# Single and paired replacements in a nanobody against a T9SS type A sorting domain-containing protein

The target is a T9SS type A sorting domain-containing protein from an Ignavibacteria bacterium.

Target sequence: MSIFPNPAKDLCVIRSTDGTEITSIQVYSSIGTLVLSQTPNGSEAQLDTSTLPAGVYHLSVIGPVIGHTSSRICVTP

Starting nanobody, the first reference, with each chain numbered sequentially: QVQLQESGGGLVQAGGSLRLSCAASGRTFSVYAYGWFRQAPGKEREFVAAVTWRIGITYYADSVKGRFTISRDNAKNTVFLQMNSLKPEDTAVYYCAGKQKNFNYNEEEYYDYWGKGTQVTVSS

Predicted structure:
Amino acid sequence: MSIFPNPAKDLCVIRSTDGTEITSIQVYSSIGTLVLSQTPNGSEAQLDTSTLPAGVYHLSVIGPVIGHTSSRICVTP
Amino acid sequence: QVQLQESGGGLVQAGGSLRLSCAASGRTFSVYAYGWFRQAPGKEREFVAAVTWRIGITYYADSVKGRFTISRDNAKNTVFLQMNSLKPEDTAVYYCAGKQKNFNYNEEEYYDYWGKGTQVTVSS
């Protein structure tokens, strides 16, 4: 799983490294609040992070092949 | 409260083009994204396209990719759907919708504001 740019300002792209399907993306704040979710259709998703306050977020990515993967993303002003 | 009004629907022959417009008014500053949905007779309403308001990230249903283009004019609070290479299968009532939160752009239950719809009919 590839996440770029990180840090993100307005846009963050999530790409399956083996090209397999992503079915769910969830982004949580540092205190555990769900702030963004998508049910994309394909191996790549574009996240509009422009309305998220600057900080560190927890990213959860789910797909039938990749399973459940987590990562951190930084959002800058 | 946000009000949405669609226009630009009509009758067109297959292979033709139409451009839909959706004018937003009211508390539009609270809207994260706008989308287009469509409902053919006897079918469930389905996602067509969405655009995020601030930076303009676009999303499309697979059935319309390459043929339809969603866009927005921030200054006029207006969303557009350019529909090219129209097929009879595209015949439906098209609804403009707006959402406050960055949740699931392709699911209608996450849209807070809806227009009344505009009819698009594509004849063979």
């Amino acid at each position: 799983m590839s996440i770029f740019p990180n840090p993100a300002k307005d846009l963050c792209v999530i790409r399956s490294t083996d090209g397999t399907e992503i079915t769910s993306i969830q982004v949580y704040s540092s205190i555990g609040t769900l702030v963004l979710s998508q049910t994309p259709n394909g191996s790549e998703a574009q996240l509009d992070t422009s309305t998220l306050p600057a900080g560190v977020y927890h990213l959860s990515v789910i797909g039938p092949v990749i399973g459940h993967t987590s990562s951190r993303i930084c959002v800058t002003p | 409260q946000v009000q949405l009004q669609e226009s630009g629907g009509g009758l067109v022959q297959a292979g033709g083009s139409l451009r839909l417009s959706c004018a937003a008014s009211g508390r539009t500053f609270s809207v994260y994204a706008y989308g287009w949905f469509r409902q053919a007779p006897g079918k469930e309403r389905e996602f067509v396209a969405a655009v995020t308001w601030r930076i303009g990230i676009t999303y499309y249903a697979d059935s319309v990719k390459g043929r339809f283009t969603i866009s927005r004019d921030n200054a006029k609070n207006t969303v557009f759907l350019q529909m090219n290479s129209l097929k009879p299968e595209d015949t439906a009532v098209y609804y403009c919708a707006g959402k406050q939160k960055n949740f699931n752009y392709n699911e209608e239950e996450y849209y807070d504001y809806w227009g009344k719809g505009t009819q698009v009919t594509v004849s063979s």

All structures and binding outcomes below are computed from models, and none has been tested by experiment.

## Round 1: threonine 52 to asparagine

Here is what threonine 52 to asparagine is predicted to do to this binder: it lowers affinity sharply, and the reference stays as it was. Thr52, in CDR2, hydrogen-bonds to the target's Asp48 and packs against it. With Asn52 the model finds no reliable placement for the binder. Asparagine can also hydrogen-bond, so its slightly larger side chain may be what fits poorly.

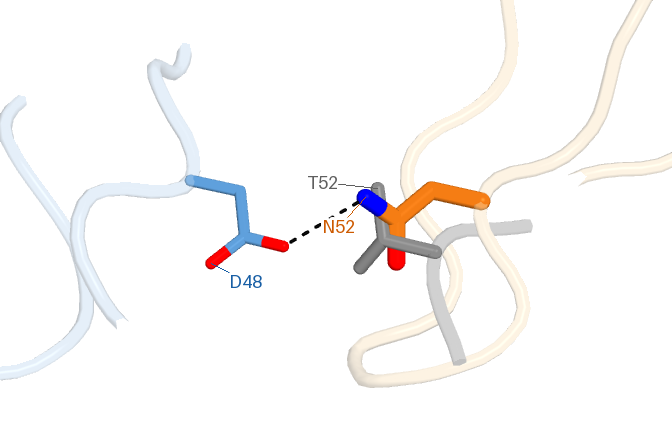
Close-up of threonine 52 to asparagine beside the target's Asp48, with the old side chain in gray, the new one in orange and the target in blue. Dashes in these pictures mark polar contacts in a single prediction; the text counts only contacts that most of the models share.

## Round 2: tyrosine 105 to arginine

Relative to the reference, tyrosine 105 to arginine probably binds far worse, and it is not carried forward. Tyr105 sits in CDR3, where its ring lies against the target's Gln38. The arginine version gives no dependable pose. A likely reason is the loss of the aromatic ring, which a flexible, charged chain does not replace.

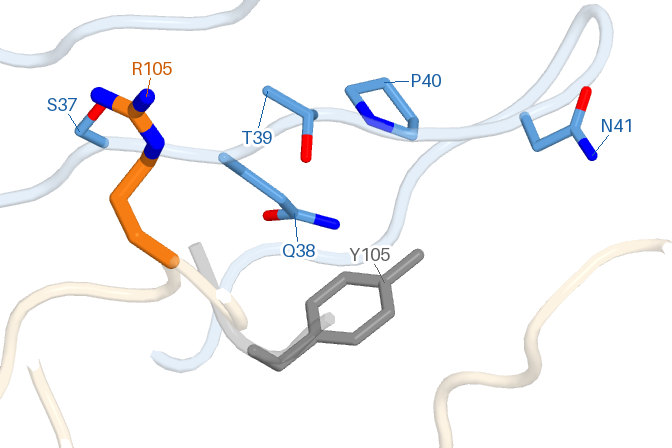
Close-up of tyrosine 105 to arginine, with the target's Ser37, Gln38, Thr39, Pro40 and Asn41.

## Round 3: asparagine 102 to threonine

Asparagine 102 to threonine is predicted to be roughly binding-neutral, so the reference is kept. Asn102, in CDR3, packs on the target's Leu36, pairs backbone to backbone with Ser37, and uses its side chain to hydrogen-bond to the backbone of Asp48. Thr102 still packs on Leu36 but hydrogen-bonds to the backbone of Val35 instead. That new bond may partly offset the two that disappear.

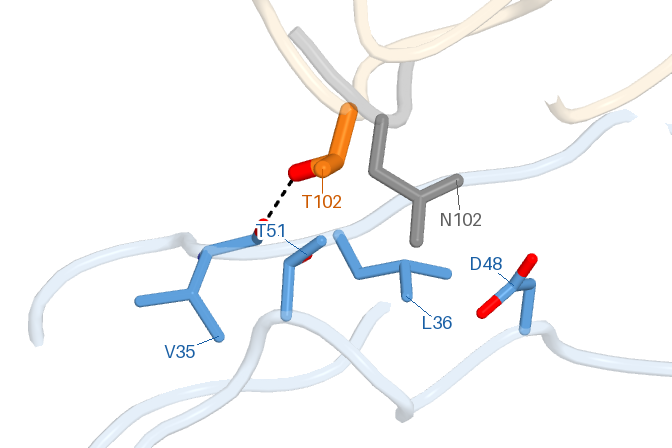
Close-up of asparagine 102 to threonine, with the target's Val35, Leu36, Asp48 and Thr51.

## Round 4: glutamate 107 to serine

If glutamate 107 were replaced by serine, binding to the target would probably be improved, and this design becomes the new reference. Residue 107 lies late in CDR3, at the margin of the interface, and either side chain makes only slight contact with the target's Thr39. Elsewhere, the binder's Tyr32 loses its hydrogen bond to the backbone of Asp48. The contacts do not explain the predicted gain.

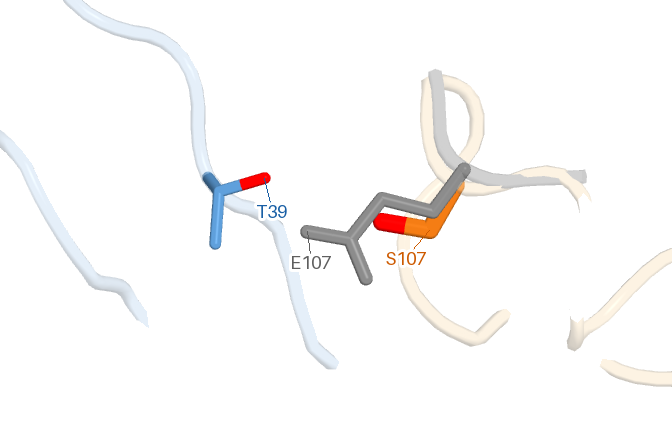
Close-up of glutamate 107 to serine, with the target's Thr39.

## Round 5: isoleucine 57 to leucine and phenylalanine 103 to tyrosine

The paired change, isoleucine 57 to leucine with phenylalanine 103 to tyrosine, seems to help in the prediction, and the pair enters the reference. In CDR2, Leu57 keeps the packing that Ile57 had on the target's Leu11, Gln46 and Asp48. In CDR3, Tyr103 still packs on Leu34 and Leu36, and adds a hydrogen bond to the backbone of Leu34. That polar contact may contribute, but this round cannot divide the credit between the two replacements.

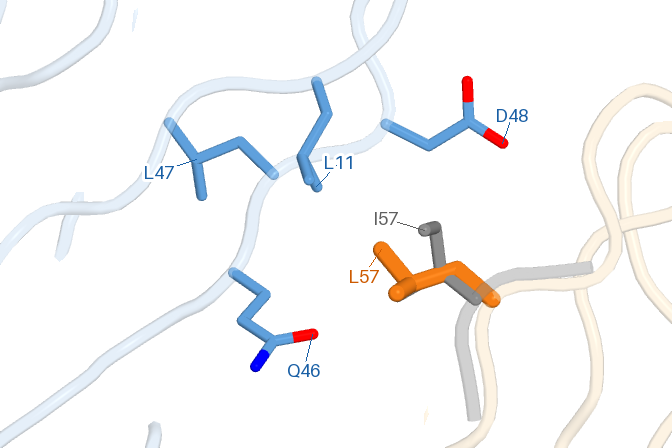
Close-up of isoleucine 57 to leucine, with the target's Leu11, Gln46, Leu47 and Asp48.

## Round 6: tyrosine 59 to histidine

Predicted interface quality for tyrosine 59 to histidine: likely far worse than that of the reference, which is retained. Tyr59, in CDR2, hydrogen-bonds to the target's Gln38 and to the backbone of Gln46. His59 only grazes these two residues. Nearby, the binder's Asn104 gains a hydrogen bond to the backbone of Thr39 while Asn106 loses one. The smaller histidine ring probably cannot span the space tyrosine filled.

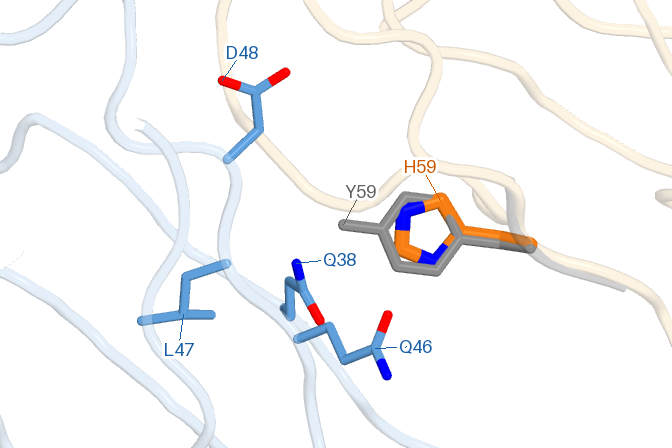
Close-up of tyrosine 59 to histidine, with the target's Gln38, Gln46, Leu47 and Asp48.

## Round 7: tyrosine 105 to asparagine

Here is what tyrosine 105 to asparagine is expected to do to this binder: it lowers affinity by a large margin, and the reference does not change. The packing of Tyr105 on the target's Gln38 is again at stake, and again the model cannot place the variant with confidence. Asparagine is uncharged, unlike the arginine of round 2, so the shared loss of an aromatic ring is the simpler explanation for both.

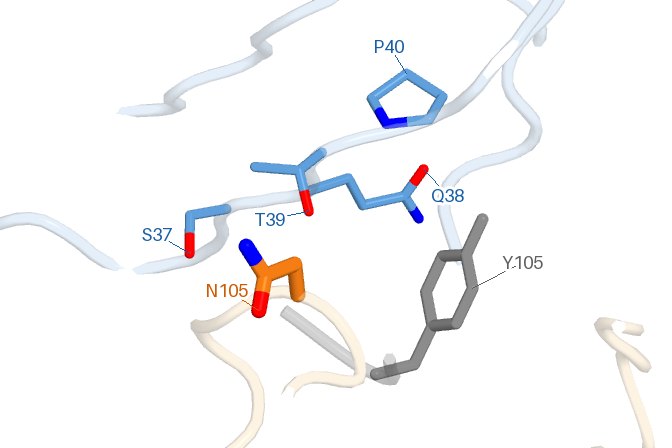
Close-up of tyrosine 105 to asparagine, with the variant laid onto the earlier design's pose and the target's Ser37, Gln38, Thr39 and Pro40 shown.

## Round 8: tyrosine 32 to phenylalanine

Relative to the reference, tyrosine 32 to phenylalanine probably binds far better, and it is carried forward. In CDR1, both side chains pack on the target's Asp48 and Thr51. Tyr32's hydrogen bond to the backbone of Asp48 was already gone once serine occupied position 107. The hydroxyl therefore had no listed partner on the target, and removing it may spare the cost of burying an unsatisfied polar group.

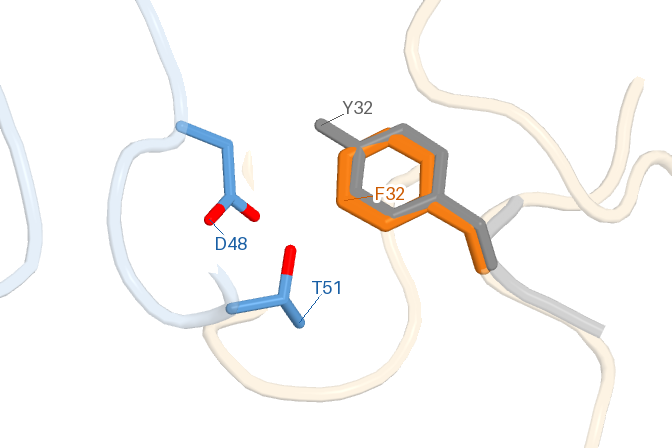
Close-up of tyrosine 32 to phenylalanine, with the target's Asp48 and Thr51.

## Round 9: phenylalanine 32 to glycine

Phenylalanine 32 to glycine is, by prediction, a large loss for binding, and the reference keeps Phe32. Glycine has no side chain with which to cover the target's Asp48 and Thr51, and no trustworthy pose emerges. The missing ring is the probable cause.

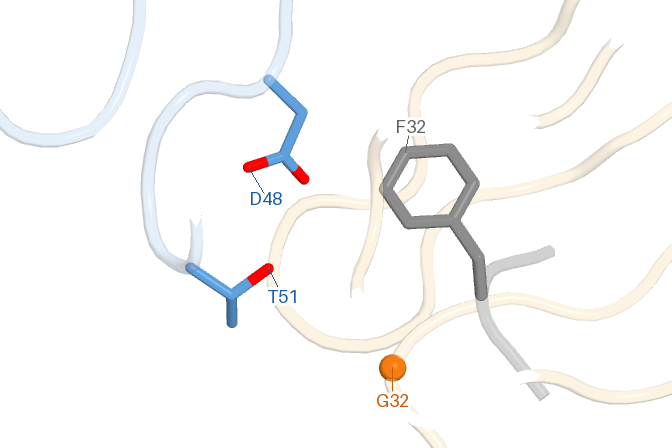
Close-up of phenylalanine 32 to glycine, with the target's Asp48 and Thr51.

## Round 10: asparagine 104 to phenylalanine

If asparagine 104 were replaced by phenylalanine, binding to the target would probably be severely compromised; the reference stands. Asn104, in CDR3, pairs with the target's Ser37 through its backbone, while its side chain hydrogen-bonds to Ser37 and to the backbone of Gln38. It also packs on Gln38. The phenylalanine variant has no reliable pose. Its bulky, nonpolar ring cannot make the side-chain hydrogen bonds, which may be why.

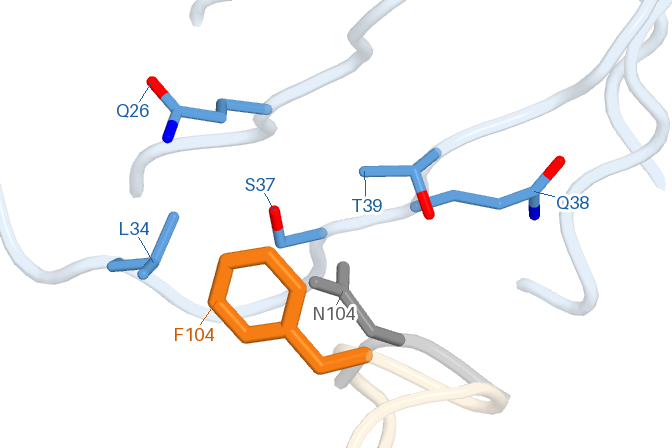
Close-up of asparagine 104 to phenylalanine, with the target's Gln26, Leu34, Ser37, Gln38 and Thr39.

## Round 11: asparagine 102 to tryptophan

The asparagine 102 to tryptophan change seems to hurt badly in the prediction, and it is dropped. Asn102 packs on the target's Leu36 while bonding to Ser37 and to the backbone of Asp48. With tryptophan the model reaches no firm placement. Threonine was tolerated here in round 3, so tryptophan's much greater size is a plausible culprit.

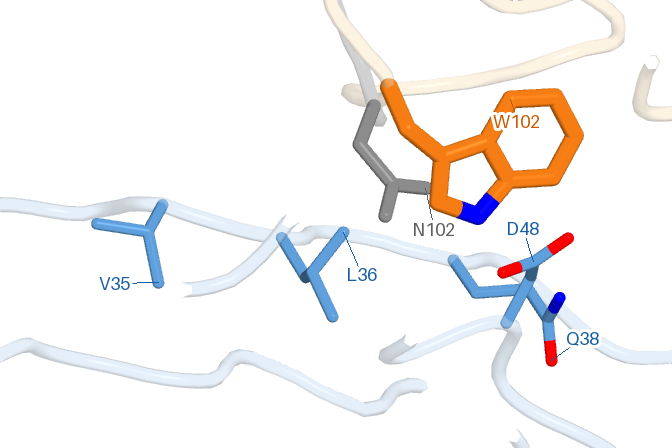
Close-up of asparagine 102 to tryptophan, with the target's Val35, Leu36, Gln38 and Asp48.

## Round 12: arginine 54 to tyrosine

Predicted interface quality for arginine 54 to tyrosine: likely far worse than that of the reference, which remains in place. Arg54, in CDR2, packs on the target's Ser50 and hydrogen-bonds to its backbone. The tyrosine variant yields no confident arrangement. A rigid aromatic ring may not suit a spot occupied by a long, flexible chain.

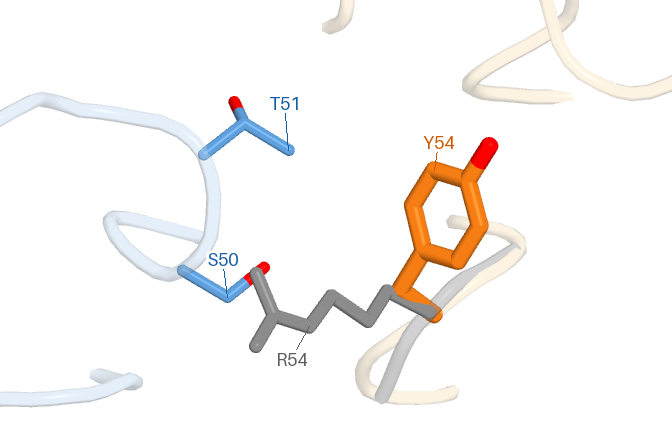
Close-up of arginine 54 to tyrosine, with the variant laid onto the earlier design's pose and the target's Ser50 and Thr51 shown.

## Round 13: tyrosine 59 to phenylalanine

Here is what tyrosine 59 to phenylalanine is predicted to do to this binder: it lowers affinity, though less drastically than histidine did, and Tyr59 stays in the reference. Phe59 packs on the target's Gln38, but the hydrogen bonds to Gln38 and to the backbone of Gln46 are gone. Phenylalanine lacks only the hydroxyl, so the loss probably reflects those bonds.

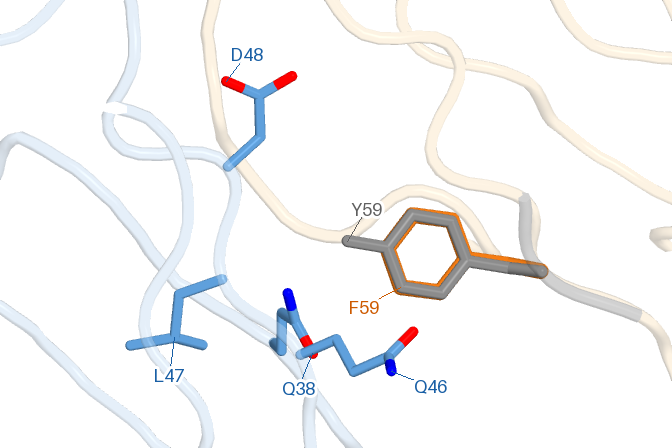
Close-up of tyrosine 59 to phenylalanine, with the target's Gln38, Gln46, Leu47 and Asp48.

## Round 14: arginine 54 to asparagine and tyrosine 103 to phenylalanine

Relative to the reference, arginine 54 to asparagine together with tyrosine 103 to phenylalanine probably binds about the same, and neither is adopted. Asn54 hydrogen-bonds to the side chain of the target's Ser50 rather than its backbone, and no longer packs there. Phe103 keeps its packing on Leu34, Val35 and Leu36 but gives up the hydrogen bond to the backbone of Leu34. Either the effects are both small or they cancel; the pair cannot show which.

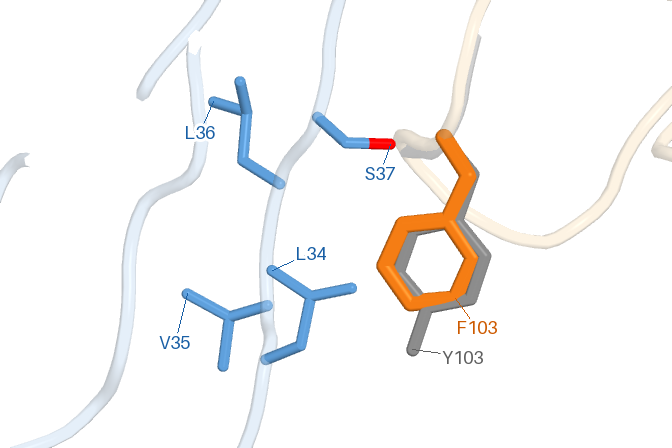
Close-up of tyrosine 103 to phenylalanine, with the target's Leu34, Val35, Leu36 and Ser37.

## Round 15: asparagine 104 to leucine and tyrosine 105 to phenylalanine

Asparagine 104 to leucine with tyrosine 105 to phenylalanine is predicted to be a large loss for binding, so the reference is unchanged. Leu104 keeps the backbone pairing with the target's Ser37 and packs on Ser37 and Gln38, but its nonpolar side chain makes no hydrogen bonds. Phe105 still packs on Gln38. The binder's Arg54 gains packing on Thr51, while Asn106 loses its hydrogen bond to the backbone of Thr39. The lost polar contacts at 104 are a likely factor, though the pair leaves the blame unassigned.

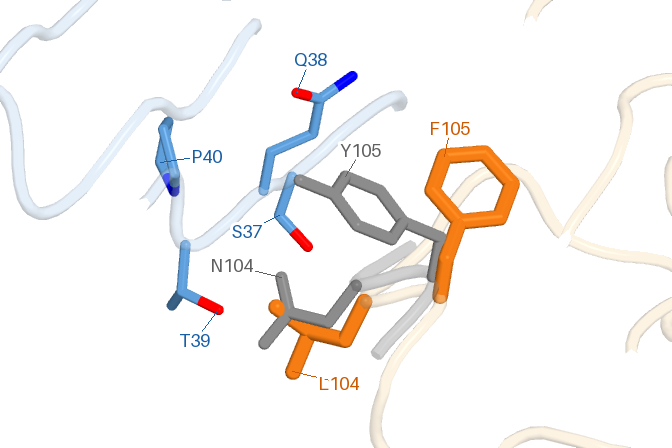
Close-up of asparagine 104 to leucine and tyrosine 105 to phenylalanine, with the target's Ser37, Gln38, Thr39 and Pro40.

## Round 16: asparagine 102 to glutamine and asparagine 104 to aspartate

If asparagine 102 became glutamine and asparagine 104 became aspartate, binding to the target would probably be severely compromised, and the reference holds. Yet Gln102 keeps the contacts of Asn102 and adds a hydrogen bond to the target's Thr51, and Asp104 retains those of Asn104. The listed losses are modest: Tyr103 no longer packs on Leu36, and Asn106 drops its bond to the backbone of Thr39. These contacts do not account for so large a predicted drop.

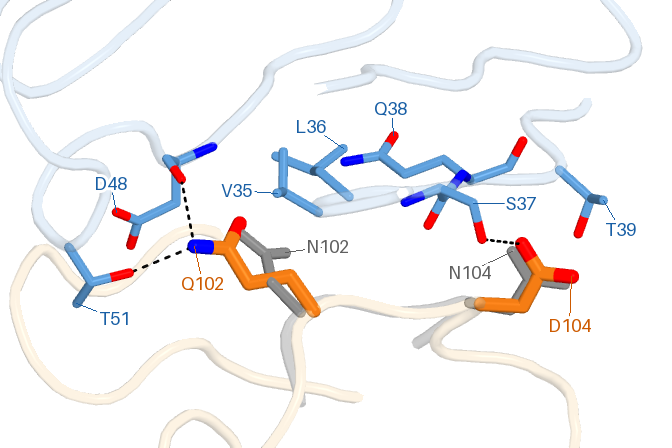
Close-up of asparagine 102 to glutamine and asparagine 104 to aspartate, with the target's Val35, Leu36, Ser37, Gln38, Thr39, Asp48 and Thr51.

## Round 17: threonine 52 to arginine

The threonine 52 to arginine change seems to hurt greatly in the prediction, and Thr52 is kept. Arginine's positive charge might be expected to suit the target's Asp48, yet the model gives no secure pose. As with asparagine in round 1, the replacement is larger than threonine, which suggests limited room.

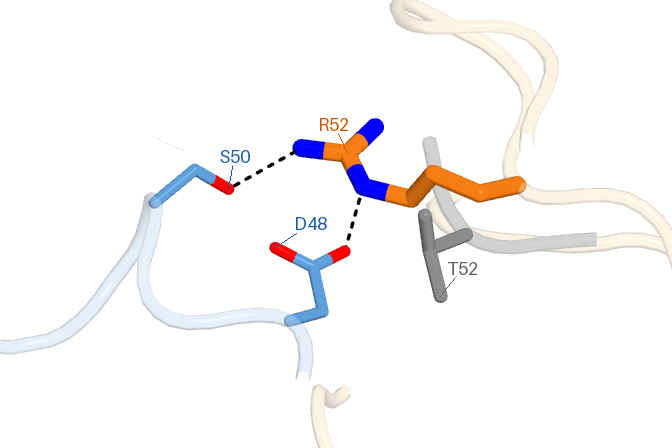
Close-up of threonine 52 to arginine, with the target's Asp48 and Ser50.

## Round 18: threonine 52 to leucine and leucine 57 to isoleucine

Predicted interface quality for threonine 52 to leucine with leucine 57 to isoleucine: likely far worse than that of the reference, which is not replaced. Leu52 cannot make threonine's hydrogen bond to the target's Asp48, and is bulkier. Ile57 restores the starting residue where Leu57 packs on Leu11, Gln46 and Asp48. No dependable pose results, and the two effects cannot be separated.

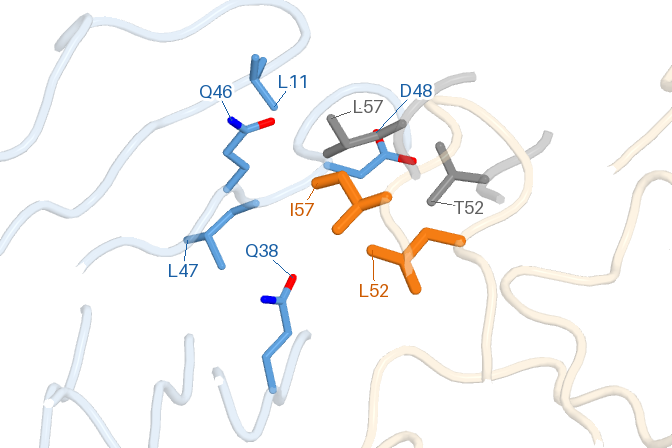
Close-up of leucine 57 to isoleucine and threonine 52 to leucine, with the target's Leu11, Gln38, Gln46, Leu47 and Asp48.

## The final design

The best design overall is the reference set in round 8. It carries Phe32, Leu57, Tyr103 and Ser107, and is predicted to bind far better than the starting nanobody.

Final sequence: QVQLQESGGGLVQAGGSLRLSCAASGRTFSVFAYGWFRQAPGKEREFVAAVTWRIGLTYYADSVKGRFTISRDNAKNTVFLQMNSLKPEDTAVYYCAGKQKNYNYNSEEYYDYWGKGTQVTVSS

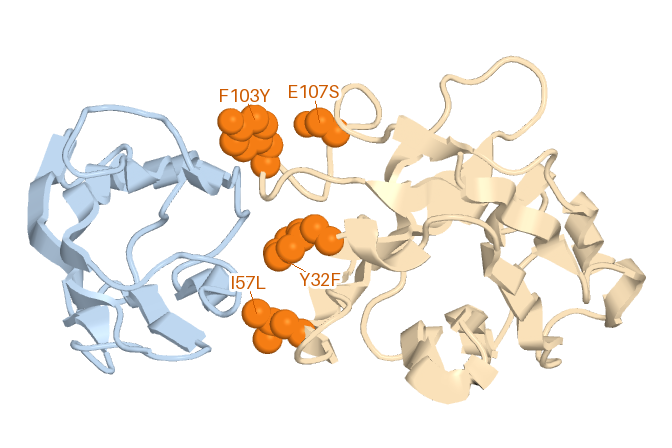
The whole final complex, with the target in pale blue, the binder in pale orange and the side chains that differ from the start as orange spheres.

## What this target wants from a binder

The predictions favor a CDR3 that runs along the target's Leu34 to Thr39 stretch, with CDR1 and CDR2 covering Asp48 and its neighbors.

In CDR3, position 104 favors asparagine, which joins backbone pairing with Ser37 to side-chain hydrogen bonds. Phenylalanine fails there alone; leucine and aspartate fail only within pairs, so their own effects are less certain. Position 102 accepts asparagine or threonine but not tryptophan, which argues for a modest side chain. Position 105 favors an aromatic ring against Gln38. Whether its hydroxyl matters is open, because phenylalanine was tried only alongside a change at 104.

In CDR2, position 59 favors tyrosine, whose ring and hydrogen bonds both appear to count. Position 52 favors small, polar threonine over anything larger tried there, although leucine was never tested alone. Position 54 favors arginine over tyrosine, and asparagine may be tolerated. In CDR1, position 32 favors phenylalanine: an aromatic surface over Asp48 and Thr51, without an unpartnered hydroxyl.

Leucine at 57 and tyrosine at 103 are favored as a pair, with their separate shares unknown. Serine is favored over glutamate at 107 for reasons the contacts do not reveal. Above all, the predictions advise against removing the rings at 32 and 105, crowding positions 52 and 102, or giving up the polar side chain at 104.